# Nanobody replacements against 50S ribosomal protein L19

The target is 50S ribosomal protein L19 from unclassified Elusimicrobiota.

Target sequence: MHIDIEKLSLEELLELNRRVVRRIDYLHSLKTRVHLDRFEPGDSVSFQSDGHAVRGLVVRVNSKTLSIRTKDAHWNIHPRFVTKLPETGGKAPPVLEELGTKSNKPKQDK

Starting nanobody, numbered sequentially along the chain: QVQLVESGGGLVQAEGSLRLSCLVSGDDLSRYSAGWYRQAPGKQREFVARIIPSGETFYADSVRGRFTISKDNSKKTLYLQMGSLQPEDTAVYYCRLTRYTEYWGQGTQVTVSS

In silico complex, binder last:
């Protein structure tokens, strides 16, 4: 990095600071969006609360958080702290479905 | 093979309604989380609605109150009832089933004229 801040006027420093803060905020929002993109409403998830794993369902993907309904409460949790769980339902398919060798056809068991 | 075939798309005036259907063959619909997604020209595919095996439903904020997802397991058909349609709802609509992997239909075009 090659910026000589000691040669900038006060006015130039204030403008640089405003631009730096905006850029940092933008980059943080991109990182949060990447985390959020892993989730959809209806996903089963877990997170840690007071040293205990808590399970719930994602009911909404917000701009910066996930809204999660648990047995006893509704939570807004940053996605970095949330783990996606396998969906419940019928029996798990045989491991063979993970081979992923099928042509362009839909997978047989999935 | 699991296969998904959407139908029911078309041209409709603003404030109108459409019902999309997705016929599932090759497995039991009740085993899957099932949903609808849409993609407008030049945009990323987005979530619209989902029904999970328990029967609970979930919606994107942009369609809540206007769209209703449902299914009929005996007919192996997933539905999306779309009401109060607006031009911004114009997109190709895809059905999706997932359990351990995902299956997609080919899509059906919905066009809402102003």
């Amino acid at each position: 990095m090659h910026i000589d801040i000691e040669k900038l006027s006060l006015e130039e420093l204030l403008e640089l600071n405003r631009r730096v803060v905006r850029r940092i905020d933008y980059l943080h929002s991109l990182k949060t969006r990447v985390h959020l993109d892993r989730f959809e409403p209806g996903d089963s998830v877990s997170f840690q609360s007071d040293g205990h794993a808590v399970r719930g369902l994602v009911v909404r993907v917000n701009s910066k958080t996930l809204s999660i309904r648990t047995k006893d409460a509704h939570w807004n949790i940053h996605p970095r702290f949330v783990t996606k769980l396998p969906e419940t339902g019928g029996k798990a398919p045989p491991v063979l479905e993970e081979l992923g060798t099928k042509s362009n056809k839909p997978k047989q068991d999935k | 093979q699991v296969q998904l075939v959407e139908s029911g798309g078309g041209l409709v005036q603003a404030e109108g309604s459409l019902r999309l259907s997705c016929l599932v063959s090759g497995d039991d619909l009740s085993r899957y989380s099932a949903g609808w997604y849409r993609q407008a020209p030049g945009k990323q595919r987005e979530f619209v609605a989902r029904i999970i095996p328990s029967g609970e439903t979930f919606y994107a904020d942009s369609v809540r109150g206007r769209f209703t997802i449902s299914k009929d397991n005996s007919k192996k058909t997933l539905y999306l009832q779309m009401g109060s349609l607006q031009p911004e709802d114009t997109a190709v609509y895809y059905c999706r089933l997932t359990r351990y992997t995902e299956y997609w239909g080919q899509g059906t075009q919905v066009t809402v004229s102003s």

All structures and binding outcomes here are computed predictions, not measurements.

## Round 1: R99K and Y100M

Predicted binding is weaker with R99K and Y100M in the binder's CDR3. In the parent, the best design so far, Y100 hydrogen-bonds to the target backbone at G90 and A92, while R99 only grazes that loop. The variant cannot be placed reliably, so loss of the tyrosine's bonds is only a possible cause.

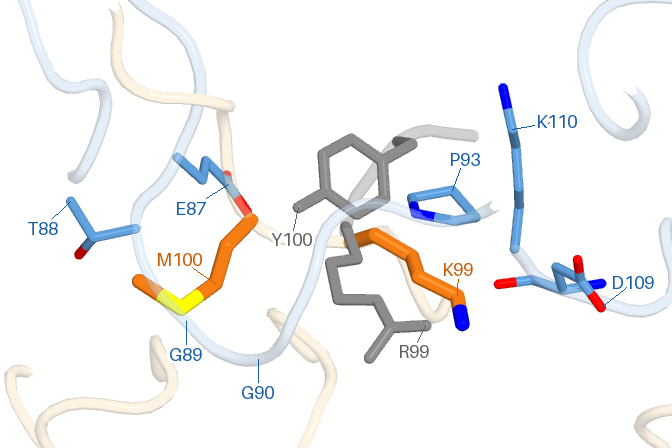
R99K and Y100M overlaid on the parent's pose near target E87, G90 and P93, with old side chains gray, new ones orange and target residues blue. Throughout, dashed lines are the polar contacts of just the one model drawn; the description keeps to bonds found in a majority of the models.

## Round 2: R50Q and R99N

R50Q with R99N has a strongly negative predicted effect. The parent's R50, in CDR2, forms salt bridges with target E40, D43 and E87, whereas R99 is peripheral. Glutamine cannot offset this cluster's negative charge, a plausible explanation, although the variant's position is uncertain.

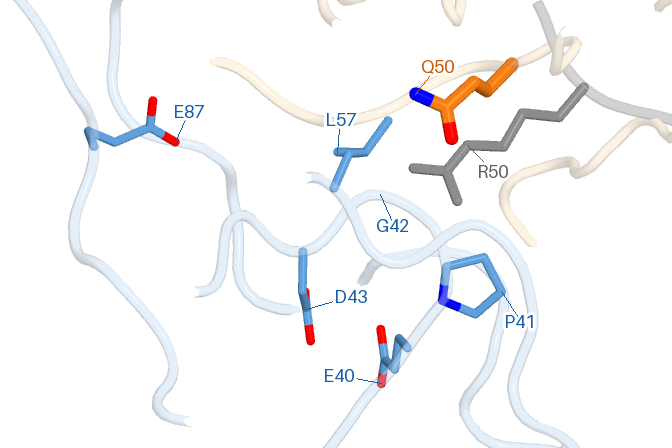
R50Q beside target E40, D43 and E87.

## Round 3: R50Y and Y103W

The pair R50Y and Y103W comes out behind in the prediction. Tyrosine puts a neutral ring where arginine meets the target's acids, and binder Y103 has no stable contact to lose. The missing charge is the likelier cause, but no dependable pose confirms it.

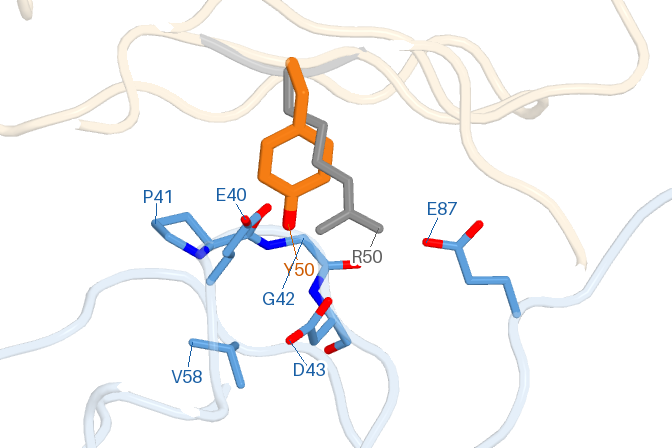
R50Y overlaid on the parent's pose near target E40, D43 and E87.

## Round 4: Y32N and Y103K

Y32N and Y103K leave predicted binding essentially unchanged, and the parent stays. The binder shifts, but neither position holds the target steadily before or after, which may explain the tolerance.

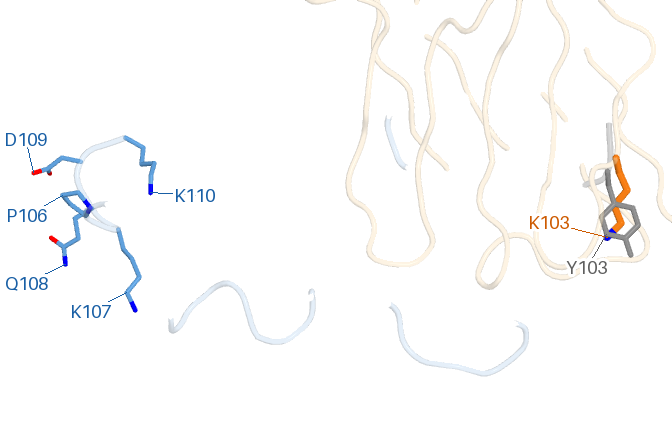
Y103K with target residues P106 to K110.

## Round 5: S33H and Y100H

Together, S33H and Y100H are predicted to be harmful. The parent's S33 only brushes target E87, while Y100 bonds to the target backbone and rests against A92. A shorter histidine might miss those bonds, but the modeled complex is too uncertain to blame either replacement.

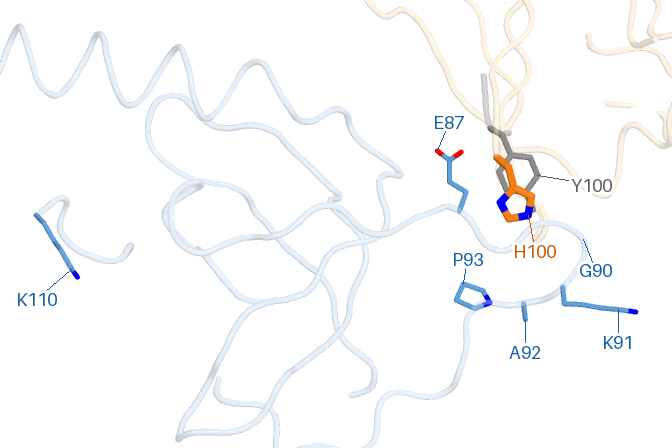
Y100H near target G90, K91 and A92.

## Round 6: F58L and Y103P

Predicted binding is sharply reduced by F58L and Y103P. Binder F58 lies across target P41, G42 and V59, a surface that leucine may cover less well. Proline could also distort the binder's backbone at the end of CDR3. With no reliable placement, both explanations stay open.

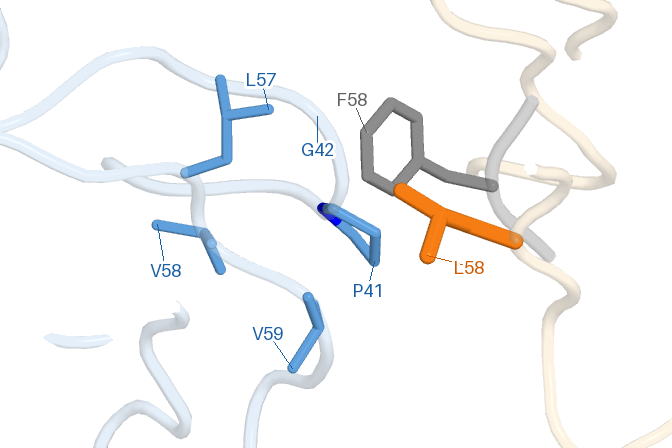
F58L beside target P41, G42 and V59.

## Round 7: Y32K and I52H

With Y32K and I52H, the design falls far behind in the prediction. The parent's Y32 has no lasting contact, and I52 only skims target G42 and L57. These sparse contacts do not explain the loss, and the variant has no well-defined pose.

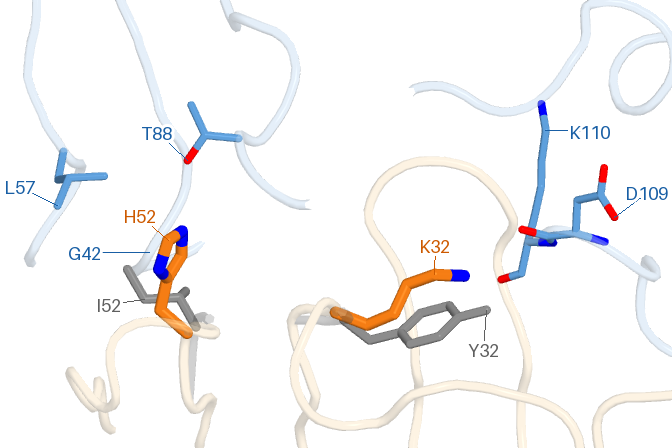
I52H and Y32K overlaid on the parent's pose with target G42, L57 and T88.

## Round 8: R96H and T101W

R96H and T101W make predicted binding much weaker. Binder R96 forms a salt bridge with target E40, which a shorter, mostly neutral histidine is unlikely to keep. Binder T101 has no steady partner, though tryptophan's bulk could interfere. The variant's placement is unresolved.

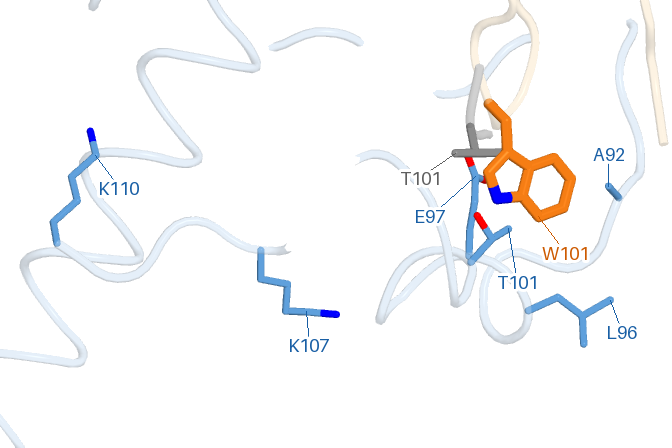
Binder T101W with target A92, L96 and E97.

## Round 9: S33K and Y103W

S33K and Y103W make predicted binding stronger, and this variant becomes the parent. Where serine hardly reaches target E87, lysine forms a salt bridge with it and hydrogen-bonds to target S44 and the G42 backbone. Its length and charge appear to suit this acidic, polar patch. Binder W103 only grazes target N104.

The pose also shifts. Binder R50 gives up its bridge to E87, and framework R45 settles against target Q108 and K105, despite the latter's like charge. The new lysine bonds are the likeliest source of the gain, but neither replacement is tested alone.

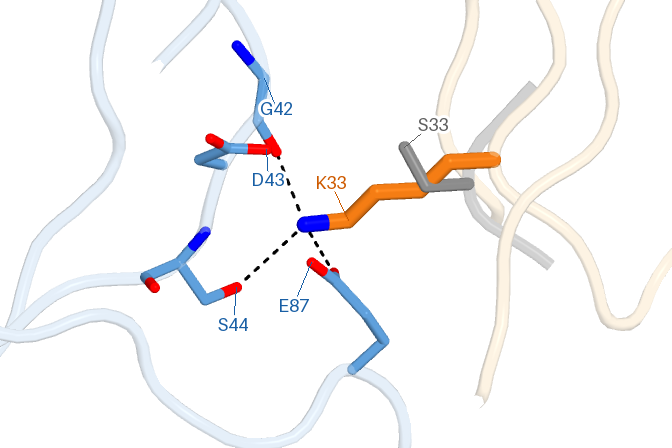
S33K among target G42, D43, S44 and E87.

## Round 10: R50N and E102W

The predicted effect of R50N with E102W is negative. Asparagine hydrogen-bonds to target E40 and the P41 backbone but loses arginine's salt bridge to D43. Binder K33 turns toward target E40 and D43 in a shifted pose, leaving its bonds to G42 and S44. Tryptophan also forfeits the hydrogen bond from binder E102 to target S103, so both replacements may contribute.

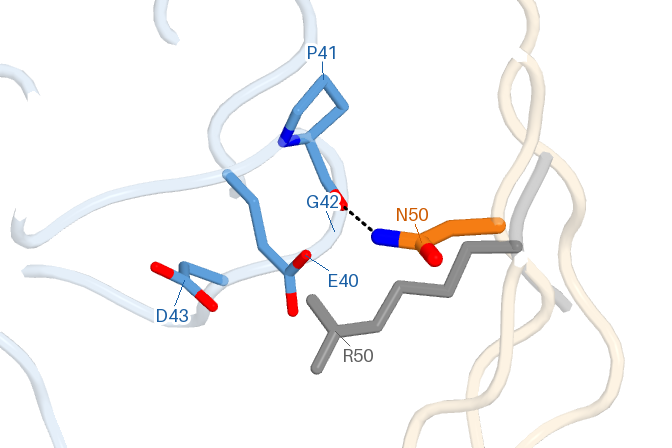
R50N beside target E40, P41 and D43.

## Round 11: E56D and R99S

E56D and R99S come out ahead in the prediction and are carried forward. Aspartate keeps the salt bridge to target R69 with a shorter side chain. Serine, like arginine before it, meets the target only lightly, but binder D27 and Y32 now hydrogen-bond to the backbone of target K91. A smaller residue at 99 may let this target loop approach CDR1.

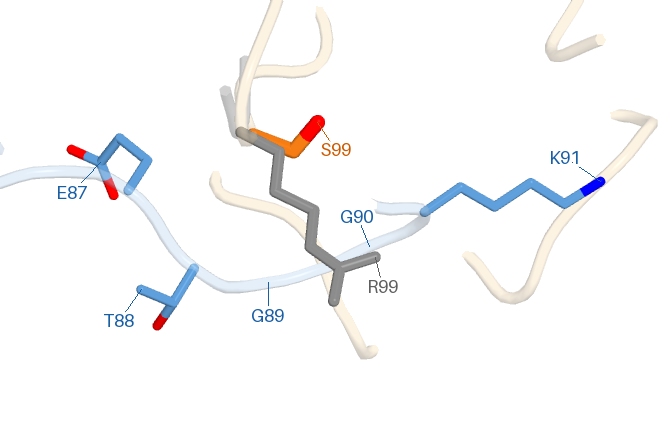
R99S alongside target residues E87 to K91.

## Round 12: S99G and T101R

Predicted binding is improved by S99G and T101R, and both join the parent. Glycine makes little contact, and arginine keeps threonine's hydrogen bond to the backbone of target K102. Between them, binder Y100 gains a backbone-to-backbone hydrogen bond with target G89 and contact with G90, while binder Y32 loses its bond to K91. Glycine's flexibility may help the two backbones pair, although an effect of arginine cannot be excluded.

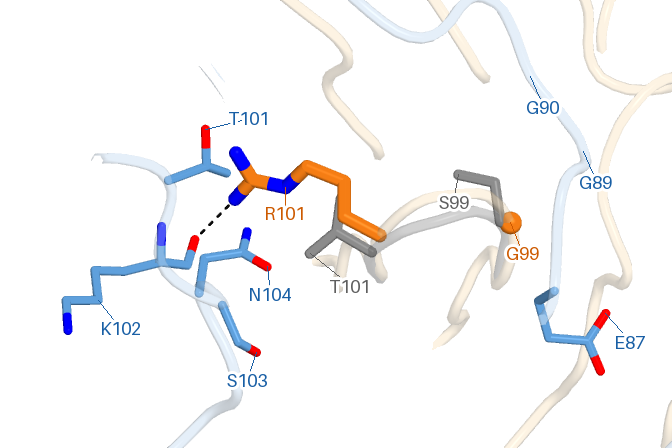
Binder S99G and T101R near target E87, G89 and K102.

## Round 13: Y32K and F58L

Y32K combined with F58L is predicted to be very harmful. Both parent rings touch the target, Y32 at G90 and F58 across P41, G42, L57 and V59. Losing these flat surfaces probably loosens the fit, though the variant cannot be positioned with confidence.

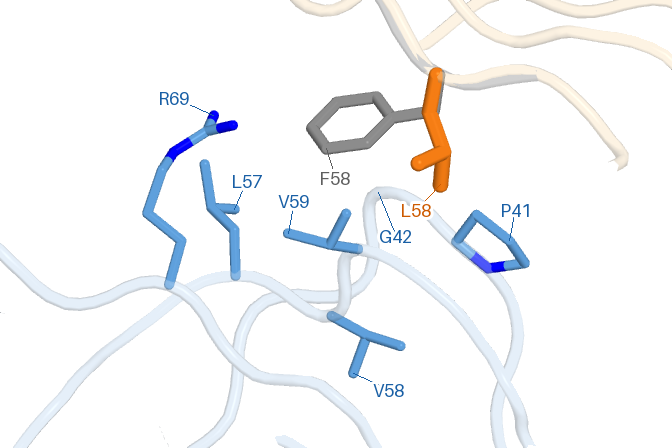
F58L overlaid on the parent's pose at target P41, L57 and V59.

## Round 14: D27L and Y100V

D27L and Y100V are predicted to be harmless but offer no clear gain, so the parent stays. Leucine drops the hydrogen bond to target K91. Valine exchanges tyrosine's contacts along target G90 to P93 for one with T88, yet preserves the backbone bond to G89. That bond needs no particular side chain, which may be why the ring is dispensable in this parent.

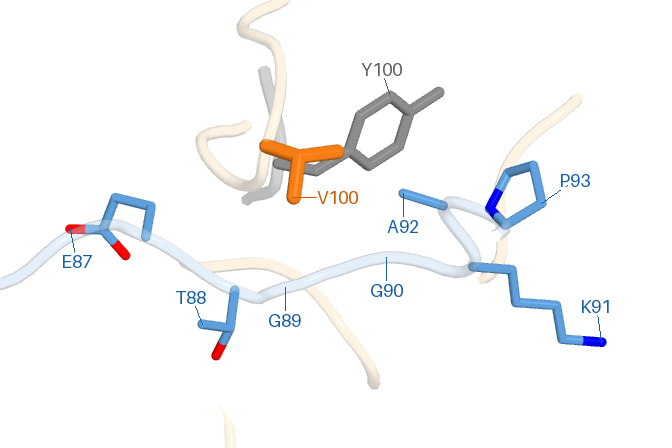
Y100V along target residues E87 to P93.

## Round 15: Y32L and R50H

Predicted binding is far weaker after Y32L and R50H. Histidine retains the bond to the backbone of target P41 but loses the salt bridges to E40 and D43. Binder K33 takes up both acids, apparently without making good the loss. Leucine touches target G89 instead of G90, and binder D27 and R31 lose their bonds to that loop, so CDR1 may share the cost.

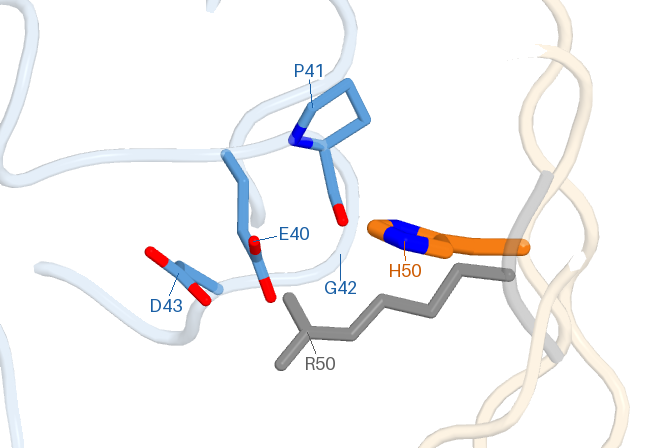
R50H beside target E40, P41 and D43.

## Round 16: K33H and W103T

The predicted effect of K33H and W103T is large and negative. Histidine still touches target E87 but lacks lysine's salt bridge and its hydrogen bonds to G42 and S44. Threonine loses only a glancing contact with target N104. The pose shifts and binder R50 regains E87, which seems a poor substitute for the lysine's network.

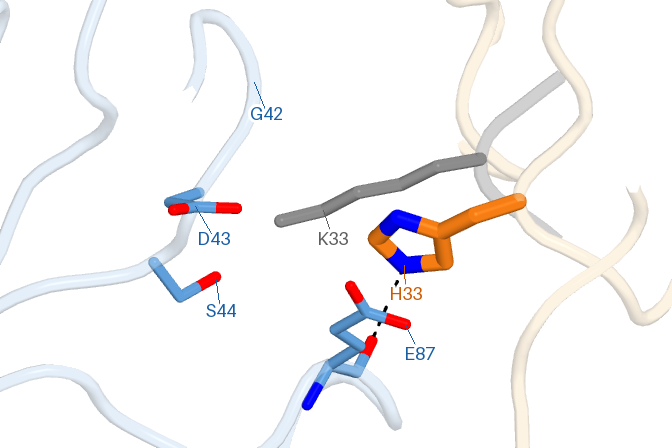
K33H among target G42, S44 and E87.

## Round 17: R31L and F58L

R31L with F58L lands well behind the parent in the prediction. The parent's R31 pairs backbones with target G90, and F58 covers the patch around target V59. No trustworthy pose emerges. Every variant carrying F58L suffers a large loss, whatever the accompanying replacement, which suggests that the ring matters.

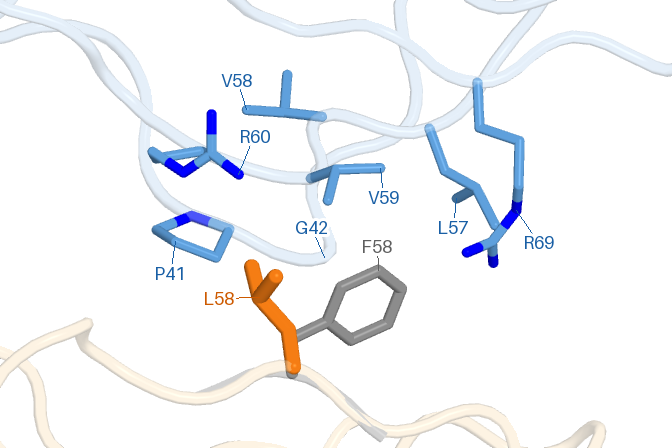
F58L overlaid on the parent's pose near target P41, G42, L57 and V59.

## Round 18: K33S and Y100T

K33S and Y100T reduce predicted binding. Serine gives up the bonds to target G42, S44 and E87, and the pose shifts. Threonine keeps the backbone bond to target G89 and touches T88, much as the tolerated valine does. That resemblance points to the missing lysine as the main cause.

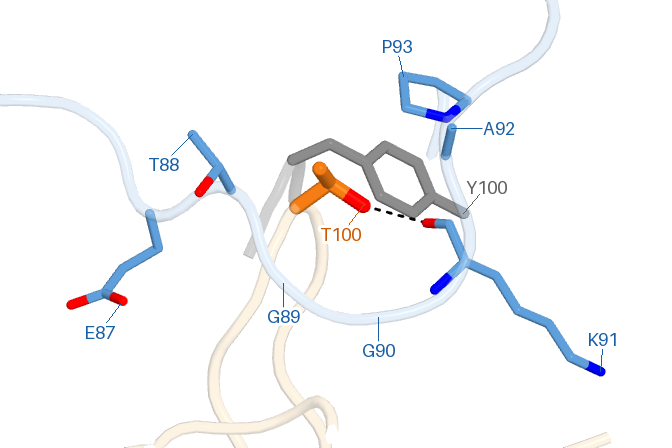
Y100T beside target T88, G89 and K91.

## Round 19: R50S and D56F

With R50S and D56F, predicted binding is greatly reduced. Serine holds the backbone of target P41 but cannot form salt bridges with E40 and D43. Phenylalanine trades the bridge to target R69 for faint contact with L57 and R69. Charge pairing is lost at both positions, and either loss could drive the result.

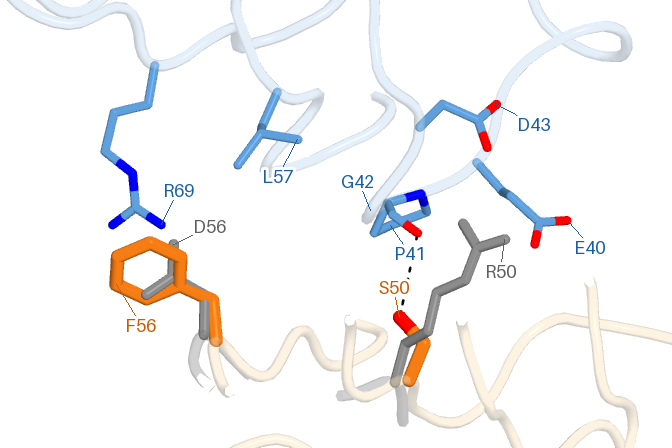
R50S and D56F with target E40, D43, L57 and R69.

## The final design

The best design is the parent from round 12, carrying S33K, E56D, R99G, T101R and Y103W. Its predicted binding is much stronger than that of the start, and its interface is modeled with confidence.

Final sequence: QVQLVESGGGLVQAEGSLRLSCLVSGDDLSRYKAGWYRQAPGKQREFVARIIPSGDTFYADSVRGRFTISKDNSKKTLYLQMGSLQPEDTAVYYCRLTGYREWWGQGTQVTVSS

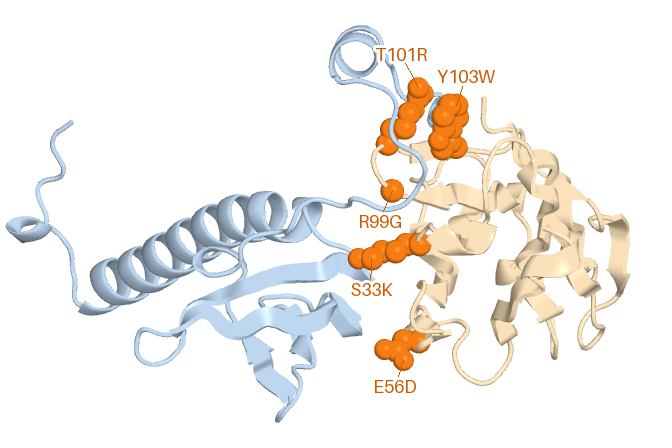
The final complex, with the target pale blue, the binder pale orange and the side chains that differ from the start as orange spheres.

## What this target wants

Because replacements come in pairs, preferences at single positions are inferences. Above all, the predictions favor long, positive side chains facing the target's acids: binder K33 at E87, R50 at E40 and D43, and R96 at E40. They also favor an aromatic ring at binder position 58, over target P41, L57 and V59, and an acid at 56 opposite target R69.

The target loop from G89 to K91 is held largely through its backbone. Here the predictions favor a small residue at binder position 99, while 100 accepts tyrosine or valine once the backbones pair. Binder R101, E102, W104 and R45 extend the modeled interface along target K102 to Q108.

The changes to avoid, on these predictions, are neutral or shorter substitutes for binder K33, R50 and R96, and leucine in place of F58. Keeping a hydrogen bond at position 50 does not appear to make up for losing its charge.